# Nanobody variants against an Acinetobacter phage protein

The target was a phage protein from Acinetobacter: MKITLLEVQKVFTDMLNHRISREQAEAWAATKMNALDNNELFFDPATTEDLLWEAVLYLSGIGLKIAPDKYMENEDGIKEMFDSYWN

The starting nanobody, numbered sequentially like the target, was: QLQLVESGGGLVQAGGSMRLSCAASGTISGYWMGWHRQAPGKQRELVARIFGERTFYDDSVKGRFTISRDNTKNTVYLQMNSLKVEDTAVYYCAAAGRYGHGGGGLRMYWGQGTQVTVSS

The two are predicted to dock like this:
């Protein structure tokens, strides 16, 4: 399984534009984490590993809630994370 | 399994400063670390978080509060300056991350909370 900068960027933008839910982004991240645990995840290019893995870890908790109707992270926080990677 | 213990709360005059600490029982490297607060009659709300070297602040505290971490001490700090009466709340340290191998999604861990009271 490969992971790329463009793929991660698309997950963020789809989530911020409400094309996918936070839970869907979290599930995507969980798939990448499971692939790493099985030695089946490859970073393309390999030089982006630290950046991409940090983004996966961030997204793997993005669906966590502090109350039934309240997420741990707010939308402005997600936007700042995305901007920190691409700006 | 990860345990969080807050300290540094208390009574302070408006305009004053206070530093909160959150000591973790294990490594916090790779964790989403944050401070939430709950004022009387309100829901718990995010104040600030740090993930890696990336920080976020609620608009109500931008420019006044600073979150930081020391991974060698497994500790997160909240430096609070120019305190206002509206900052009065119980402040909770929170962590989100995977503890151990395999298993399901991320888990949230909470401290016991520390009271911050800002008097006019």
């Amino acid at each position: 399984m490969k992971i790329t900068l463009l793929e991660v960027q698309k997950v963020f933008t789809d989530m911020l534009n409400h094309r996918i839910s936070r839970e869907q982004a979290e599930a995507w991240a969980a798939t990448k984490m499971n692939a790493l645990d099985n030695n089946e995840l490859f970073f393309d290019p390999a030089t982006t590993e630290d950046l991409l893995w940090e983004a996966v870890l961030y997204l793997s908790g993005i669906g966590l809630k502090i109350a039934p109707d309240k997420y741990m992270e707010n939308e402005d926080g997600i936007k700042e994370m995305f901007d920190s990677y691409w700006n | 399994q990860l345990q969080l213990v807050e300290s540094g709360g208390g009574l302070v005059q408006a305009g004053g400063s206070m530093r909160l600490s959150c000591a973790a029982s294990g490594t916090i490297s790779g964790y989403w670390m944050g401070w939430h607060r709950q004022a009387p009659g309100k829901q718990r709300e995010l104040v600030a978080r740090i993930f890696g070297e990336r920080t976020f602040y609620d608009d109500s505290v931008k420019g006044r509060f600073t979150i930081s971490r020391d991974n060698t001490k497994n500790t997160v700090y909240l430096q609070m300056n120019s305190l206002k009466v509206e900052d009065t709340a119980v402040y909770y340290c929170a962590a989100a991350g995977r503890y151990g191998h395999g298993g399901g999604g991320l888990r949230m861990y909470w401290g016991q909370g520390t009271q911050v009271t800002v008097s006019s």

None of these binders was made or tested, and all structures and binding effects were computed.

## M to I at position 108

The first mutant changed M to I at position 108 in the binder's CDR3, where methionine lay against target L64, I66 and M72. The edit probably improved binding, by the prediction, and this mutant became the parent sequence.

Isoleucine kept L64 and M72 but let go of I66, while binder W32 gained packing and a hydrogen bond with target E73. The shorter, branched side chain may have let this target loop settle more snugly.

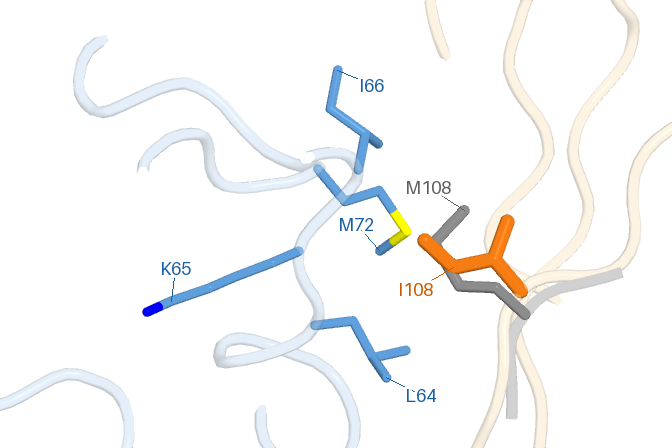
M to I at position 108, with the old side chain gray, the new one orange, and target L64, K65, I66 and M72 blue. Here and below, any dashes link polar atoms that lie close in one sampled model; the description keeps to bonds found in a majority of the models.

## R to N at position 49, G to R at position 52, F to G at position 56

Three CDR2 edits came together. Binder R49 had formed a salt bridge with target E73, packed against E73 and M81, and hydrogen-bonded to the G77 backbone. Binder G52 had grazed target E54, and binder F56 had covered N74, D76, G77 and E80. Predicted engagement of the target waned sharply.

The binder shifted, with N49 against target L64, R52 paired with E54, and G56 making only glancing contacts. Binder W32 and R44 lost their hydrogen bonds to target E73 and K70. The new salt bridge apparently could not offset these losses, though no single edit could be blamed.

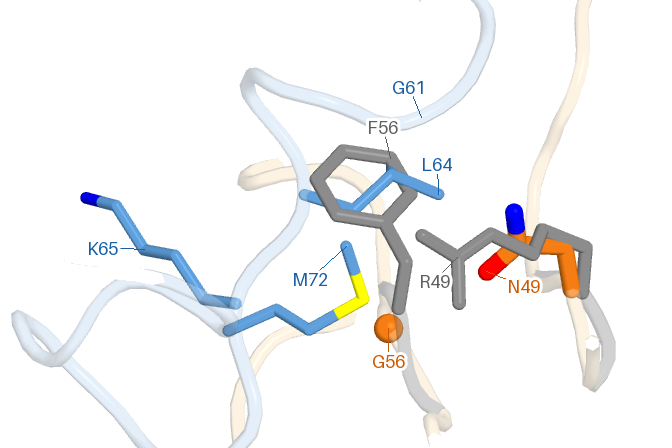
R to N at position 49 and F to G at position 56, with the parent overlaid on the mutant's pose near target G61, L64, K65 and M72.

## R to Y at position 49

Changing only R to Y at position 49 removed the arginine that linked target E73, G77 and M81. In silico this looked like a downgrade, and the parent sequence stayed.

Tyrosine lay against target L64 and M72 in a shifted pose, and binder W32 traded E73 for the backbone of L57 and Y58. A neutral ring could not replace the salt bridge, which probably helped hold the binder in register.

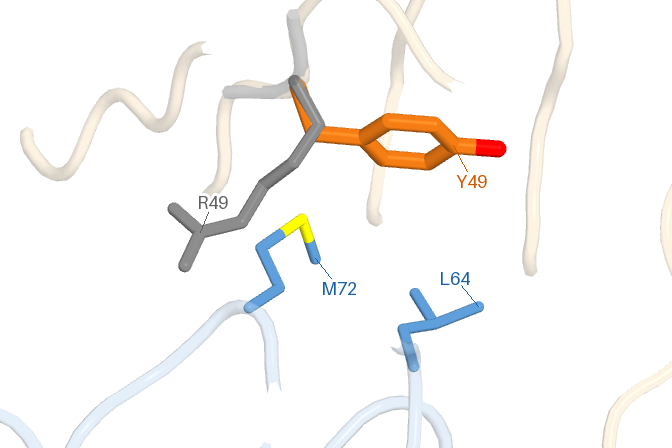
R to Y at position 49, with the parent overlaid on the mutant's pose near target L64 and M72.

## R to G at position 54

In CDR2, binder R54 made a salt bridge with target E54, hydrogen-bonded to S84, and rested on M81, S84 and Y85. With R to G at position 54, predicted binding rose, and the edit was carried forward.

Glycine gave up those contacts and made a backbone hydrogen bond to target Y85. Exposed salt bridges often contribute little, and shedding the side chain may have allowed a closer approach of the backbone.

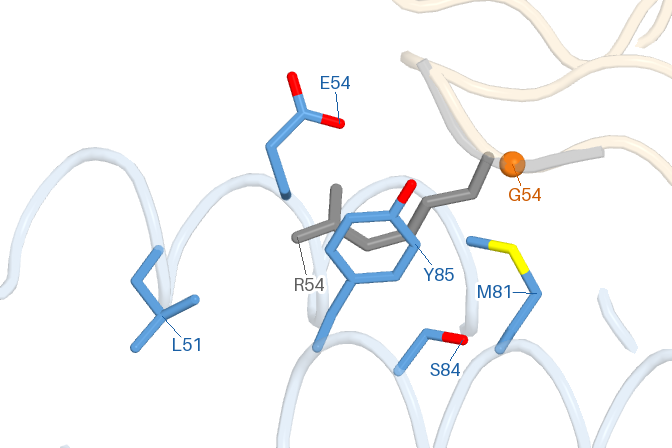
R to G at position 54 beside target E54, M81, S84 and Y85.

## A to N at position 96, R to G at position 98, R to K at position 107

Before these three CDR3 edits, binder A96 touched target M72, R98 leaned on M33, and R107 brushed L64. The mutant was predicted to bind more readily, and all three edits entered the parent sequence.

Binder N96 reached target L64 as well as M72, G98 had no lasting contact, and K107 still only brushed L64. Fuller packing at 96 or a freer loop at 98 could have helped, but their contributions were not separated.

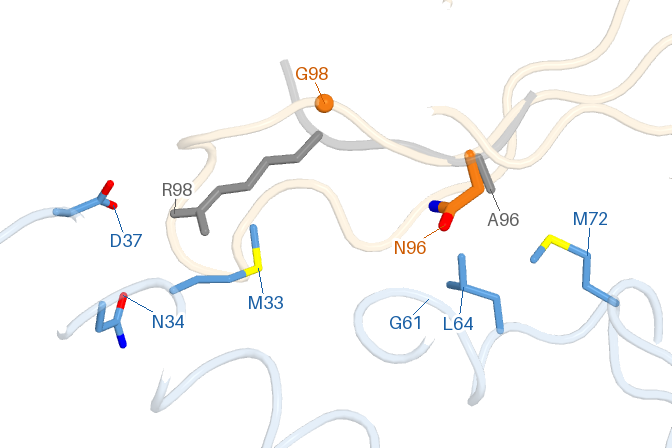
A to N at position 96 and R to G at position 98 near target M33, D37, L64 and M72.

## F to M at position 56

The edit of F to M at position 56 replaced the ring lying across target N74, D76, G77 and E80. It probably impaired binding severely, according to the model, and was not kept.

Methionine only skimmed target M72, E73, N74 and G77, and the hydrogen bonds from binder W32 to E73 and R44 to K70 disappeared. Target G77, having no side chain, likely offered a surface better suited to a flat ring than to a flexible chain.

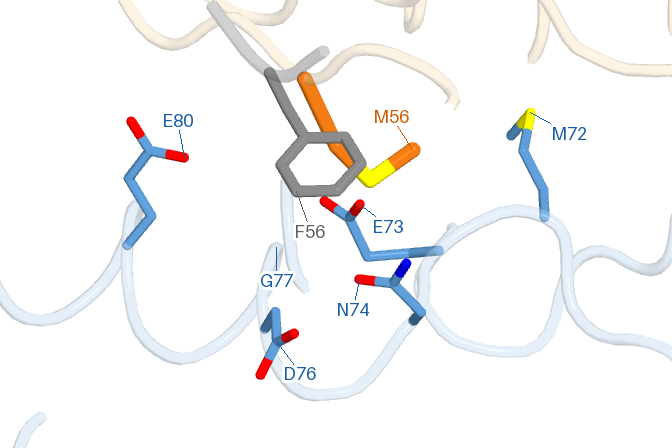
F to M at position 56 beside target N74, D76, G77 and E80.

## W to I at position 32

In CDR1, binder W32 packed against target Y58, M72 and E73 and hydrogen-bonded to E73. Modelled engagement waned with W to I at position 32, so tryptophan stayed.

Isoleucine retained only Y58. Binder H36 and Y99 picked up target M72 and L57, respectively, but this apparently did not make up for the indole's reach and its hydrogen-bond donor.

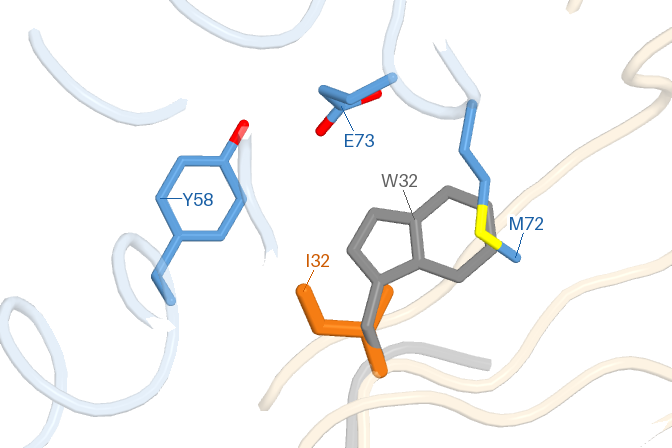
W to I at position 32 beside target Y58, M72 and E73.

## F to V at position 51

Binder F51, in CDR2, sat among the helical target residues E54, L57, Y58 and M81. Checked computationally, F to V at position 51 looked like a large downgrade.

Valine held L57 and Y58 but no longer reached E54 or M81, and binder W32, R44 and R49 lost contacts with the target loop carrying K70 and E73. Underfilling this site seemed to unsettle the wider interface.

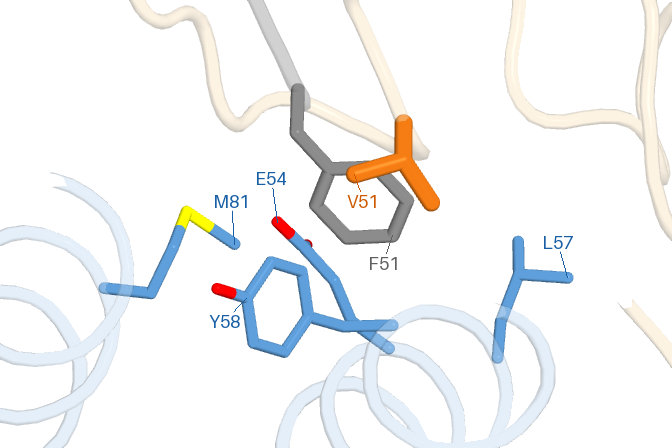
F to V at position 51 among target E54, L57, Y58 and M81.

## G to A at position 54

The edit of G to A at position 54 added a methyl group where the binder's backbone bonded to target Y85. Predicted binding dropped, and glycine was retained.

Alanine preserved the hydrogen bond and added packing against Y85, so the contacts did not explain the result. Since glycine outperformed both arginine and alanine, the loop may have preferred a backbone conformation that a side chain would strain.

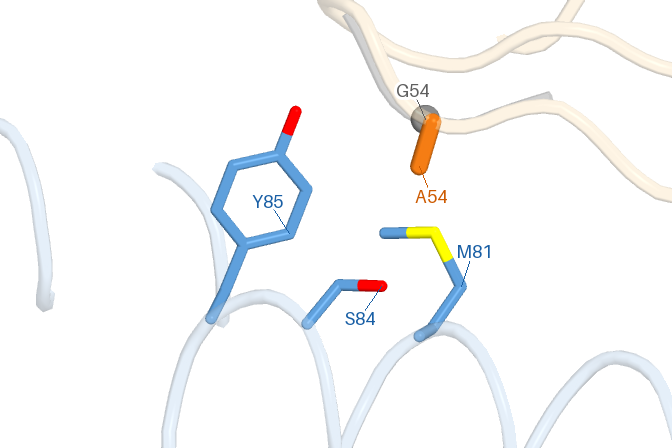
G to A at position 54 near target M81, S84 and Y85.

## N to L at position 96

Binder N96 rested against target L64 and M72. With N to L at position 96, the nanobody was expected to bind much less readily than the parent sequence.

Leucine kept both neighbors and added target G61, while binder H36 and Y99 also gained packing. These contacts gave no clear reason for the loss, although leucine's bulkier, nonpolar tip may have fitted less well than a flat amide.

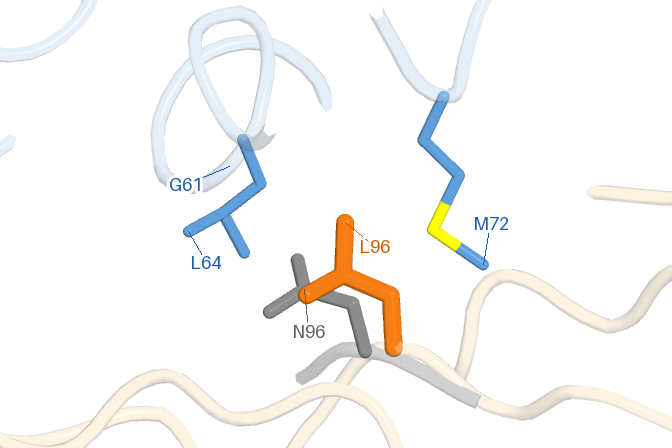
N to L at position 96 beside target G61, L64 and M72.

## F to L at position 51, Y to Q at position 99, I to V at position 108

This mutant altered three packing residues. Binder F51 had contacted target E54, L57, Y58 and M81, Y99 had lain on L36 and W53, and I108 on L64 and M72. The prediction was that the edits together probably impaired binding greatly, and none was kept.

No reliable bound arrangement emerged, so new contacts could not be assigned. Trimming hydrophobic surface at three sites was a plausible cause, with each edit's share unknown.

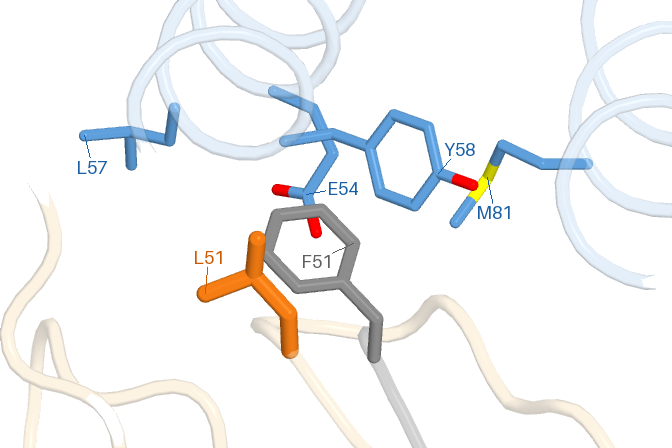
F to L at position 51 with target E54, L57, Y58 and M81.

## F to E at position 51

Changing F to E at position 51 put a carboxylate in place of the ring against target E54, L57, Y58 and M81. Computed engagement fell steeply.

The model could not place this binder with confidence. In the parent's arrangement, glutamate would presumably have paid both for burying a charge among hydrophobic side chains and for approaching target E54.

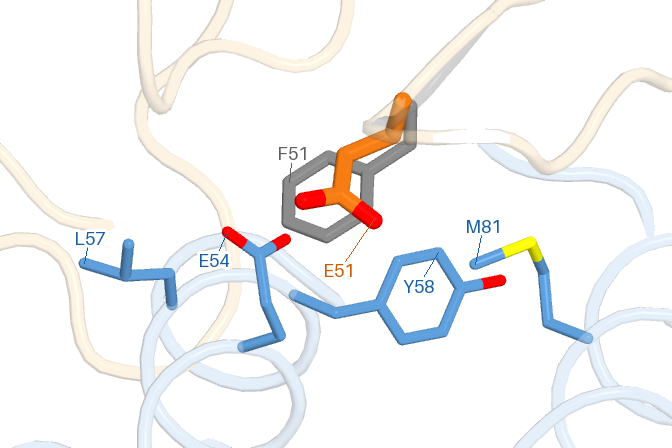
F to E at position 51, overlaid on the parent's pose beside target E54, L57, Y58 and M81.

## N to E at position 96

The edit of N to E at position 96 lengthened and charged the side chain next to target L64 and M72. In silico it looked like a major step down.

The binding pose was again uncertain. Those nonpolar neighbors offered a carboxylate no partner, and the earlier leucine result suggested that this position was selective for shape too.

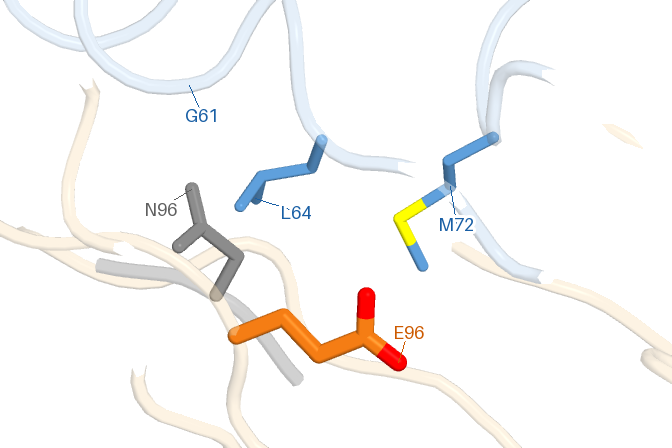
N to E at position 96 with target G61, L64 and M72.

## R to F at position 49

Binder R49 still paired with target E73, bonded to the G77 backbone and lay against M81. Given R to F at position 49, predicted binding dropped far below that of the parent sequence.

The binder adopted a different pose, with phenylalanine on target L64 and M72. Like tyrosine, it ended up on hydrophobic surface, supporting the inference that arginine's polar contacts set the orientation.

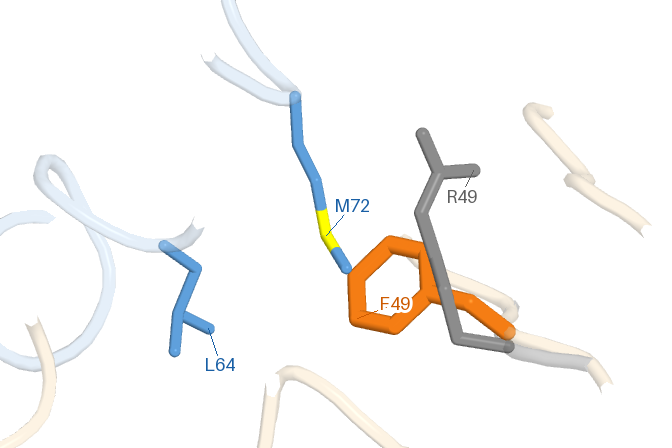
R to F at position 49, with the parent overlaid on the mutant's pose near target L64 and M72.

## W to S at position 32

Changing W to S at position 32 removed the indole spanning target Y58, M72 and E73. The mutant was predicted to bind far less readily.

Serine scarcely reached Y58 and E73. Binder R49 lost target G77 and M81 while gaining M72, and binder F51 picked up Y85 and W86. As with isoleucine, the missing bulk probably mattered, and a small hydroxyl group was no substitute.

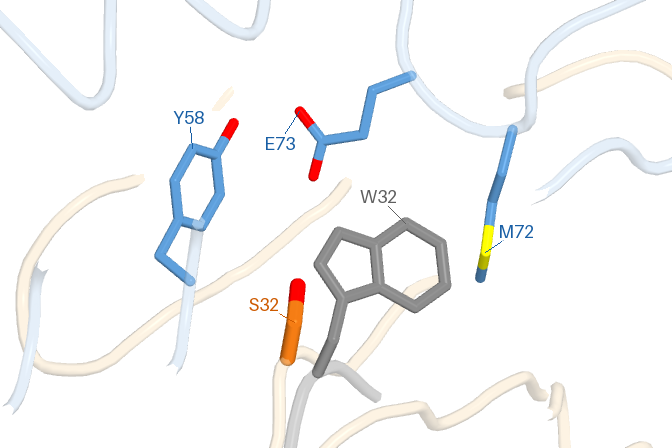
W to S at position 32 beside target Y58, M72 and E73.

## F to I at position 51

The edit of F to I at position 51 offered another hydrophobic side chain to target E54, L57, Y58 and M81. It probably weakened binding substantially, as modelled, and phenylalanine stayed.

Isoleucine held only Y58 and M81. Binder W32 and R49 lost contacts with target E73, and binder N96 lost M72. Together with valine, this suggested that the site needed the ring's breadth as well as its hydrophobicity.

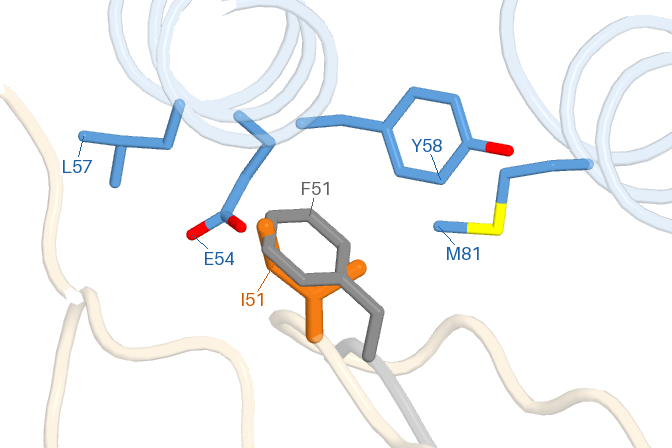
F to I at position 51 among target E54, L57, Y58 and M81.

## L to G at position 106

In the parent sequence, CDR3 residue L106 only grazed target S60 and L64. With L to G at position 106, predicted engagement persisted about unchanged, and the edit was not adopted.

Glycine remained in faint contact with L64. The leucine side chain had apparently been contributing little.

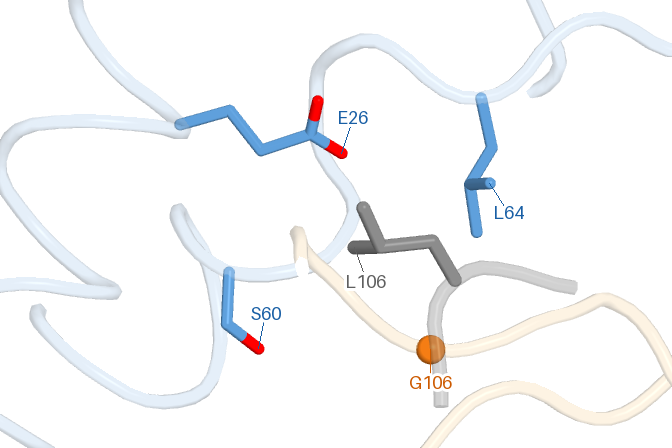
L to G at position 106 near target E26, S60 and L64.

## The design with edits at positions 54, 96, 98, 107 and 108

The best design combined M to I at position 108, R to G at position 54, A to N at position 96, R to G at position 98, and R to K at position 107. It had a confidently modelled interface and was predicted to bind far better than the starting nanobody.

Its sequence was: QLQLVESGGGLVQAGGSMRLSCAASGTISGYWMGWHRQAPGKQRELVARIFGEGTFYDDSVKGRFTISRDNTKNTVYLQMNSLKVEDTAVYYCAANGGYGHGGGGLKIYWGQGTQVTVSS

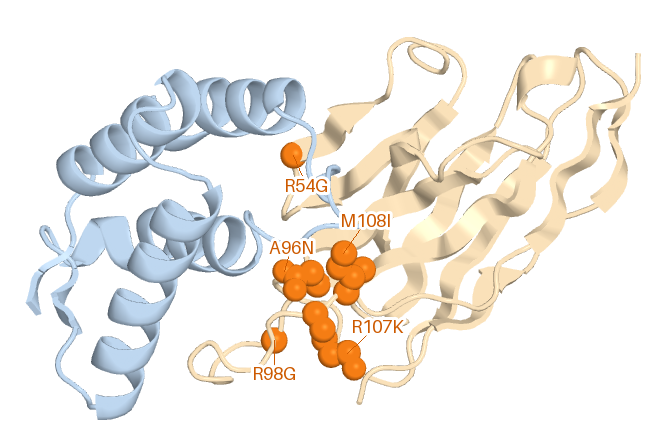
The whole complex, with the target pale blue, the binder pale orange, and side chains that differ from the start as orange spheres.

## What the predictions favored

The predictions favored three aromatic binder residues and an arginine. W32 spanned target Y58, M72 and E73, F51 filled the site among E54, L57, Y58 and M81, and F56 covered the surface around G77. R49 tied target E73 to the G77 backbone and appeared to orient the binder.

Around this core, the preferred binder residues were glycine at 54, bonding to target Y85, and asparagine at 96 and isoleucine at 108, both against L64 and M72. Binder Y99 on target L36 and W53, H36 and W110 on I66, and R44 at K70 completed the interface, though none was varied alone. Position 106 tolerated losing its side chain.

The changes to avoid were replacing the rings at binder positions 32, 51 and 56 with smaller side chains, exchanging R49 for an aromatic, adding a side chain at 54, and placing glutamate at 51 or 96. Extra packing alone was a poor guide, since alanine at 54 and leucine at 96 each added contacts yet lowered predicted binding.